Researcher: How does an antibody grip a surface where acidic side chains lie among aromatic and aliphatic ones? That is the problem at this site on an AsnC family transcriptional regulator from Phyllobacteriaceae.

The target sequence is: MKTVFVQLQCVPGQTYAVADELYEREVASELYSTSGDYDLMMKIYIEDDVDIGKFINENVANVPGIVRSLTTLTFKAF

The starting antibody Fv is: VH: QVQLVQSGAEVKKPGASVKVSCKAFGYTFTDHYMHWVRQAPGQGLEWVGWIRPSTGRTRYAQKFQGRVTMTRDTSISTAYMELSRLRSDDTAVYYCARVDVFSLGGIVSWGQGTMVTVSS VL: DIQMTQSPSSVSASVGDRVTIACQASQYSRFYYNWYQQRPGKAPQLLIYAISKLHSGVPSRFSGSGSGTDFTLTINSLQPEDFATYYCQQLKKGVYTFGGGTKLEIK

A model of the two together, with the target as the first chain:
Amino acid sequence: MKTVFVQLQCVPGQTYAVADELYEREVASELYSTSGDYDLMMKIYIEDDVDIGKFINENVANVPGIVRSLTTLTFKAF
Amino acid sequence: QVQLVQSGAEVKKPGASVKVSCKAFGYTFTDHYMHWVRQAPGQGLEWVGWIRPSTGRTRYAQKFQGRVTMTRDTSISTAYMELSRLRSDDTAVYYCARVDVFSLGGIVSWGQGTMVTVSS
Amino acid sequence: DIQMTQSPSSVSASVGDRVTIACQASQYSRFYYNWYQQRPGKAPQLLIYAISKLHSGVPSRFSGSGSGTDFTLTINSLQPEDFATYYCQQLKKGVYTFGGGTKLEIK
């Protein structure tokens, strides 16, 4: 399992609609509303043999109401 | 401060319908899913379904498809569950239950329960 | 049909004991496994969500673990208030499924 963090900027007023869709897709292991340049922070686990970019495009980036996203790969948990 | 307040106990005959209400306090009603969970006397928990108050979308347990209808009135922060064609094995306490999507499916608040008794 | 098989159905234990309750899902659902406590005559309360995360206000003597389709709730050093019924629950494709419950009784 690979750990990936995704930050999402949402269309103003649509943060909960985006959060609802991500929740209903059952992709998140953690989901937070956040302050700053992004509105949501999501932690996901992706299987080692899965293309991360394809997974994000198919399961996250196509949610209506997302303006932009930032995907952060991880190397080690301390 | 979060509170879910349900309507009072009901006694029904087989074949009737019941409509239980659940009024929400202390949070933004349209930001959370509302679930219904029942518990027959001496038995375990049984999920009935959920409604998303912001959209009115619903999902029902297969067992209740065609007999249950969940609705809401966002103007008074109230959810409803109506169960039709009642039979004796529908006798249970019916709970409304709040899910915050940021709890990833955990039910974080429960109503006090509404006893529905179905007897011939 | 999704099933959550919970065992044991009841257990007797003493204050201070360590108790483990098991739950097995018939279908895989990544991290959407929760645990509830229900005291007699009360509504259930959330203990653990997402396999191992403690809900706010839950004492640290409660812990959850598991992987795949096998999950456990552990109560370390039982207290008098812990004698209750415990339920596991899975979320998969919008559907909630509860285990049959485990009644924890005083020995």

Modeller: Every structure and binding outcome here is computed, with nothing measured. H: and L: mark the binder's heavy and light chains, and unprefixed residues are the target's. Numbering runs sequentially along each chain, following no antibody scheme.

Researcher: Could H:V101M, in CDR-H3, weaken the interaction with the target?

Modeller: Yes, it is predicted to weaken it greatly. Valine rests against A19 and Y23 on the target's helix, while methionine gives no reliable bound arrangement. The longer side chain may not fit there.

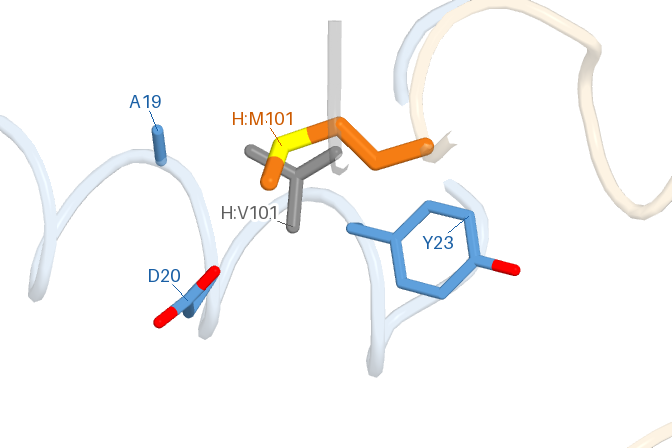
H:V101M near A19, D20 and Y23, with the old side chain gray, the new one orange and target residues blue. The close-ups each come from a single predicted structure, whose polar contacts are dashed; the description keeps to bonds found in a majority of the models.

Researcher: Tell me whether H:F102L, next door, affects binding.

Modeller: It seems to: predicted binding weakens sharply. Phenylalanine reaches from helix residues Y16 and A19 to strand residues L31, Y32, S33 and L40. With leucine the docking is uncertain, perhaps because it cannot fill the ring's space.

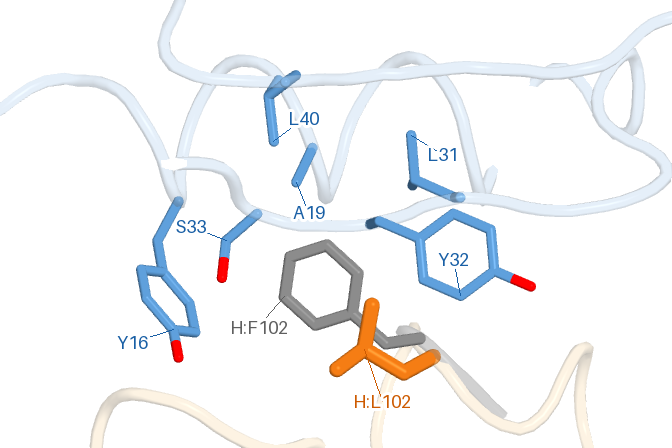
H:F102L laid onto the earlier pose, among Y16, A19, L31, Y32, S33 and L40.

Researcher: If we make H:V101W and H:F102M, do we lose affinity?

Modeller: Yes, predicted affinity falls steeply. Both hydrophobic contacts change shape at once, and no dependable complex emerges. Crowding at the helix and loss of the phenyl ring are both plausible causes.

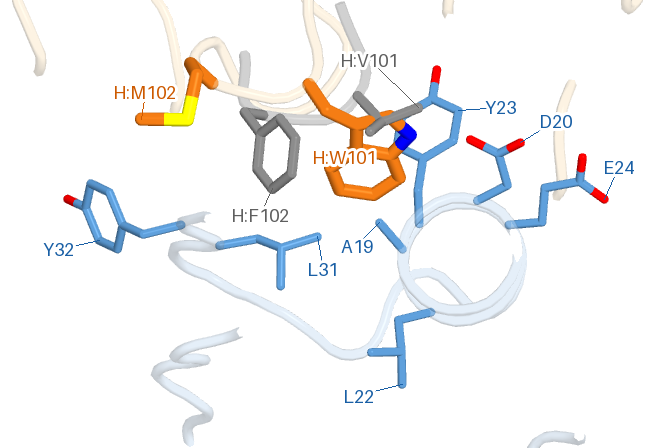
H:V101W and H:F102M overlaid on the earlier pose, near A19, Y23, L31 and Y32.

Researcher: Could L:R30G in CDR-L1, with L:I51V in CDR-L2, weaken the interaction?

Modeller: Unlikely; the pair is predicted to strengthen it, and joins the running best. Glycine gives up arginine's hydrogen bond to the Y45 backbone, and neither residue at L:51 steadily touches the target. Elsewhere, H:R52 gains a salt bridge to E24, and L:Y32 trades its bond to the E26 backbone for packing against A28. The benefit may be indirect, and neither replacement can claim it alone.

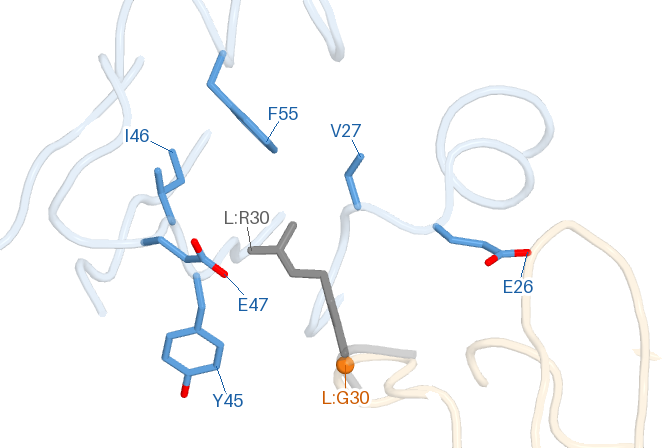
L:R30G with E26, V27 and Y45.

Researcher: Tell me whether L:Y32E with L:K53T affects binding.

Modeller: It seems to: modelled binding is far weaker, with no settled placement. The tyrosine lies against E26 and A28 and bonds to the A28 backbone, while the CDR-L2 lysine pairs with E30. Adding negative charge and removing positive charge probably suits this acidic surface poorly.

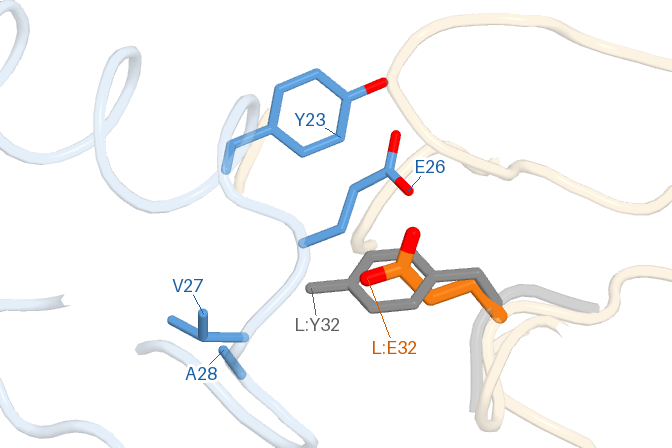
L:Y32E laid onto the earlier pose, beside Y23, E26, V27 and A28.

Researcher: If we make L:F31G in CDR-L1 and L:L91R in CDR-L3, do we lose affinity?

Modeller: No, we are predicted to gain it, and both carry forward. Glycine loses the ring's contacts with S29 and Y45. Arginine keeps leucine's packing against Y23 and E26, and adds a salt bridge to E26 and a hydrogen bond to the Y23 backbone.

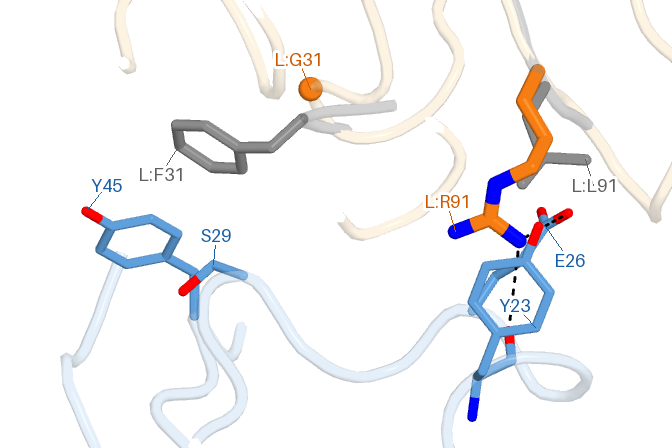
L:L91R and L:F31G with Y23, E26, S29 and Y45.

Researcher: Could the reversal L:R91L weaken the interaction?

Modeller: Yes, a large loss is predicted. Leucine can form neither of arginine's polar links, and the binder has no convincing placement. Because L:G31 stays, this step isolates the arginine's value in the running best.

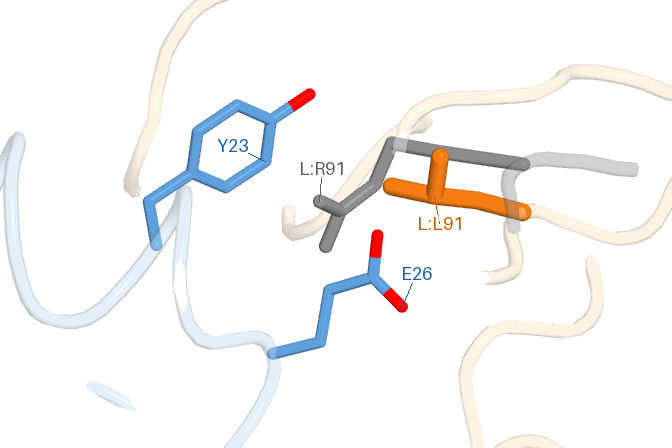
L:R91L beside Y23 and E26.

Researcher: Tell me whether L:R91H affects binding.

Modeller: It seems to: predicted binding weakens. Histidine only grazes Y23 and makes no bridge to E26. L:K92 picks one up, but L:G94 loses its backbone bond to that glutamate. Shorter and mostly neutral, histidine probably lacks the reach and charge needed.

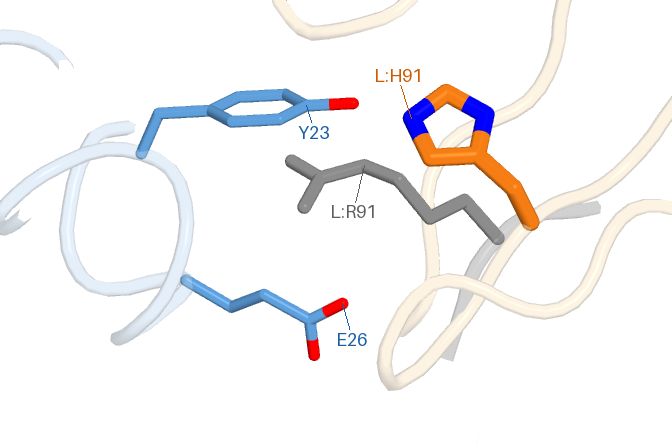
L:R91H beside Y23 and E26.

Researcher: If we make H:G105R and L:K93S, do we lose affinity?

Modeller: Yes, computed affinity drops greatly, and the docking becomes uncertain. The CDR-H3 glycine only brushes Y23, and the lysine bonds to E26 through its backbone, as serine also could. Those contacts don't explain the loss, though arginine may lack room.

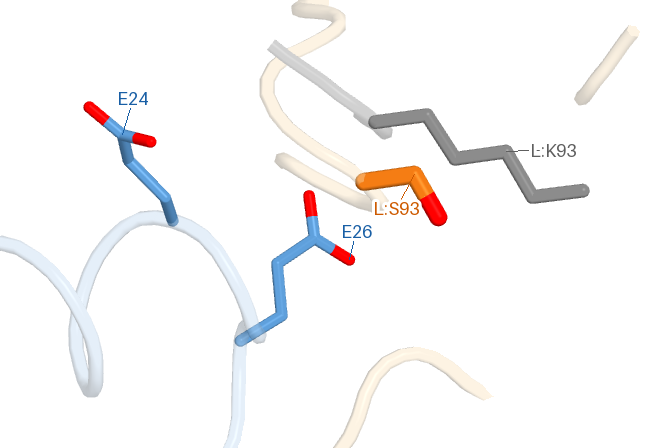
L:K93S near E24 and E26.

Researcher: Could H:Y33L in CDR-H1, with L:Y32R, weaken the interaction?

Modeller: Yes, severely in the prediction, which finds no trustworthy complex. H:Y33 lies against Y23 and E24 and hydrogen-bonds to E24, while L:Y32 bonds to the backbone of E26 and A28. Losing either tyrosine could be responsible.

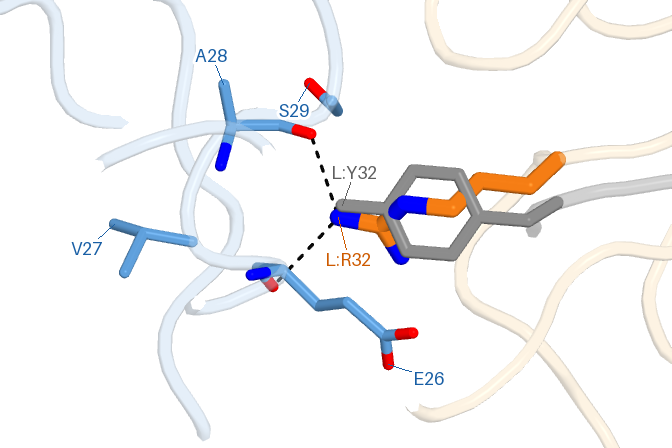
L:Y32R with E26, V27, A28 and S29.

Researcher: Tell me whether L:K93Y with L:G94Y affects binding.

Modeller: It seems to: expected binding is much weaker, with no clear docking. Both original residues hold E26 through their backbones. Two bulky rings may distort or crowd this stretch of CDR-L3.

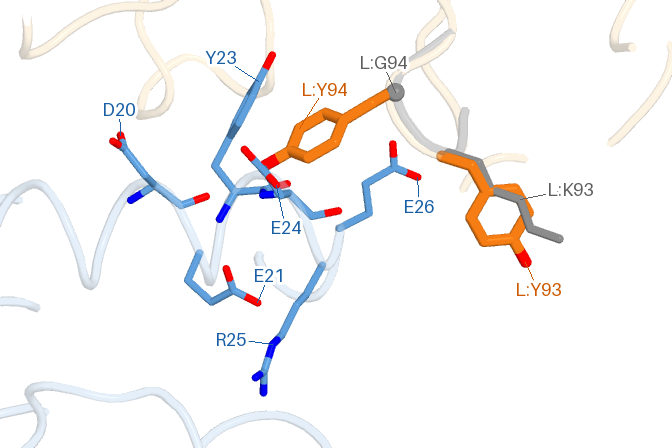
L:K93Y and L:G94Y overlaid on the earlier pose, near Y23, E24, R25 and E26.

Researcher: If we make H:Y33M and H:R52N, do we lose affinity?

Modeller: Yes, predicted affinity falls a long way, and no bound arrangement is reliable. The pair removes the hydroxyl that bonds to E24 and the CDR-H2 charge that pairs with D20, probably leaving the helix's acids short of partners.

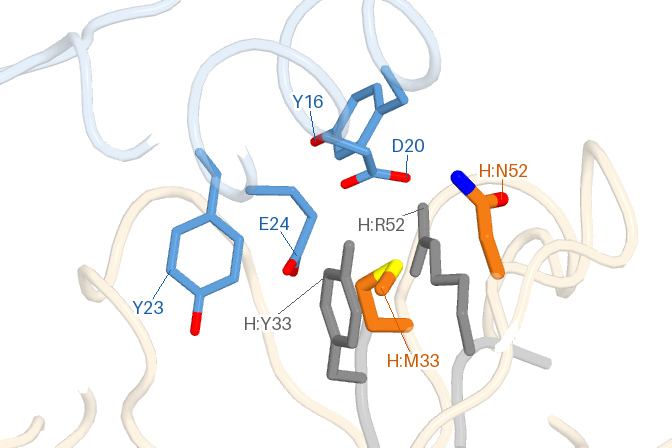
H:Y33M and H:R52N facing Y16, D20, Y23 and E24.

Researcher: Could H:Y33R with L:K93L weaken the interaction?

Modeller: Yes, it is predicted to weaken it. Yet arginine touches Y23 and forms salt bridges with D20 and E24, leucine keeps the backbone bond to E26, and H:H32 gains contact with Y16. The contacts don't explain the decline, but extra salt bridges evidently guarantee nothing.

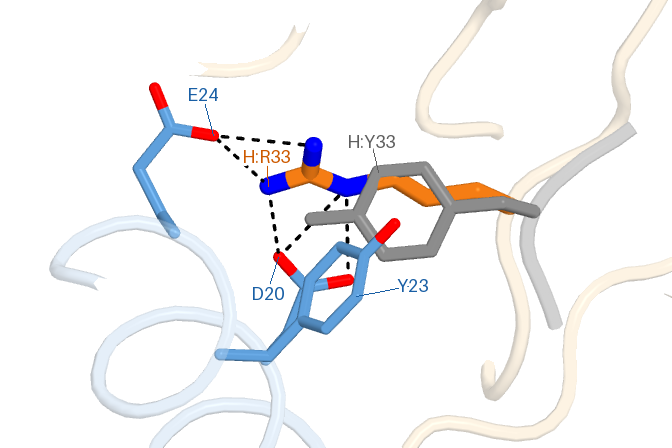
H:Y33R with D20, Y23 and E24.

Researcher: Tell me whether H:R52S with H:G105H affects binding.

Modeller: It seems to: modelled binding weakens greatly, and the binder shifts. Serine offers D20 a hydrogen bond in place of a salt bridge, and histidine loses glycine's light touch on Y23. H:H35 and H:W50 now meet Y23, and H:S54 meets Y16, but H:D31 leaves Y16 and H:Y33 leaves E24. Either replacement could drive the shift.

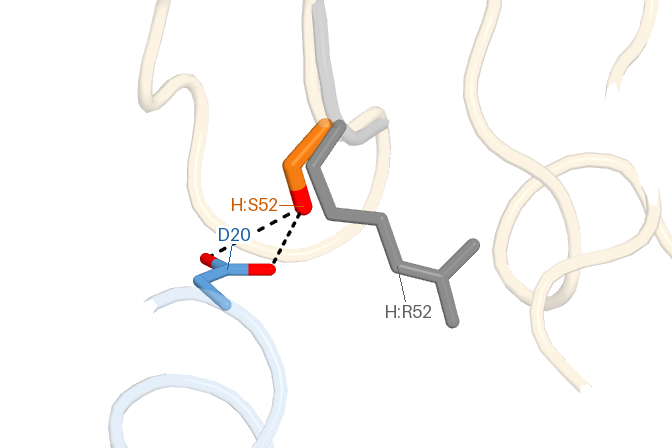
H:R52S beside D20, with the old binder laid onto the new pose.

Researcher: If we make H:Y33L alone, do we lose affinity?

Modeller: Yes, predicted affinity falls sharply, with no secure placement even though L:Y32 is intact. Leucine offers neither a ring for Y23 nor a hydroxyl for E24. Of the replacements tried here, only arginine appears in a well-defined complex, which suggests that a polar link to E24 matters.

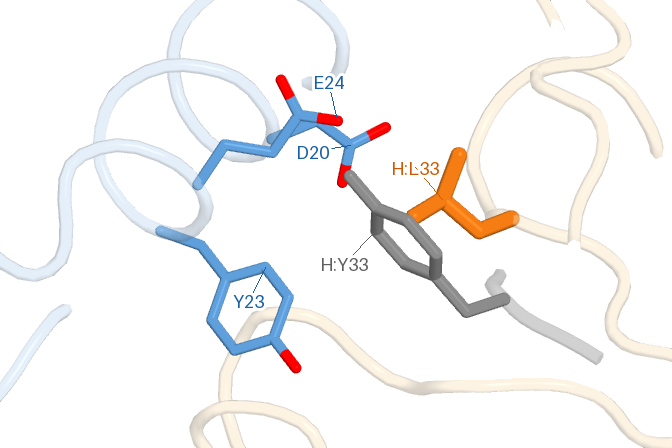
H:Y33L with D20, Y23 and E24.

Researcher: Could H:S103L, in CDR-H3, weaken the interaction?

Modeller: Unlikely; it is expected to strengthen it, and enters the running best. Neither serine nor leucine has a lasting contact with the target, so direct contacts offer no explanation. An effect on the loop's shape is possible.

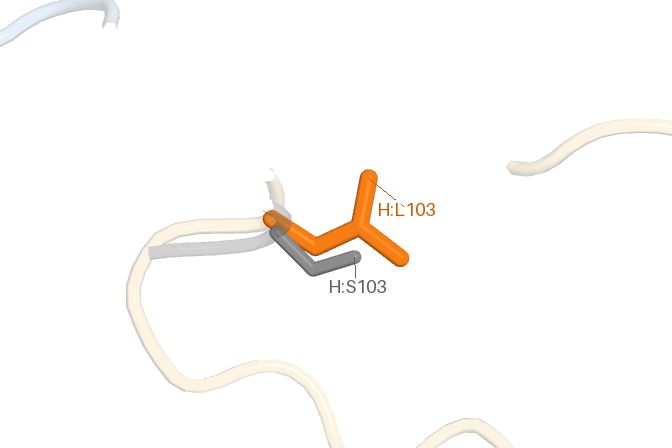
H:S103L, with no target residue close enough to draw.

Researcher: Which design is best overall?

Modeller: The one carrying H:S103L, L:R30G, L:F31G, L:I51V and L:L91R. Its interface is confidently modelled, and its predicted binding is far better than the start's.

Its sequence is: VH: QVQLVQSGAEVKKPGASVKVSCKAFGYTFTDHYMHWVRQAPGQGLEWVGWIRPSTGRTRYAQKFQGRVTMTRDTSISTAYMELSRLRSDDTAVYYCARVDVFLLGGIVSWGQGTMVTVSS VL: DIQMTQSPSSVSASVGDRVTIACQASQYSGGYYNWYQQRPGKAPQLLIYAVSKLHSGVPSRFSGSGSGTDFTLTINSLQPEDFATYYCQQRKKGVYTFGGGTKLEIK

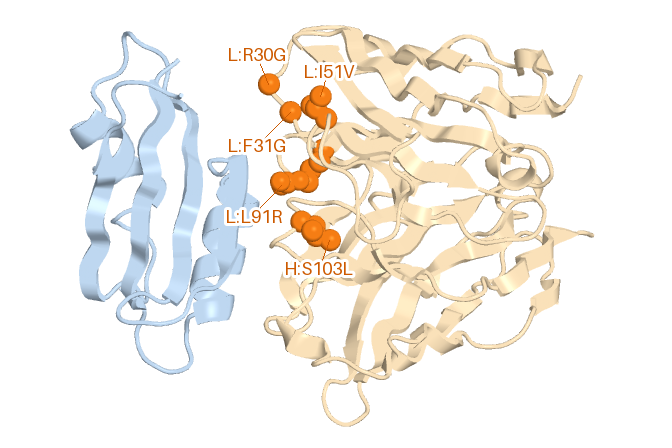
The final complex, with the target pale blue, the binder pale orange and side chains that differ from the start as orange spheres.

Researcher: What does this target want from a binder?

Modeller: The predictions favor a closely fitted hydrophobic centre with partners for the surrounding acids. Single replacements support compact H:V101 against A19 and Y23, aromatic H:F102 between helix and strands, H:Y33 with its ring and hydroxyl at Y23 and E24, and long, positive L:R91 at E26. They also favor leucine over serine at H:103, outside the direct contacts.

Paired replacements suggest, less firmly, keeping positive H:R52 at D20 and L:K53 at E30, tyrosine at L:32 along the target's loop, and glycines at H:105 and L:94, where the CDR-L3 backbone holds E26. The predictions argue against enlarging H:V101, swapping the H:Y33 or H:F102 rings for aliphatic chains, stripping the acids of their partners, or assuming that any added arginine helps.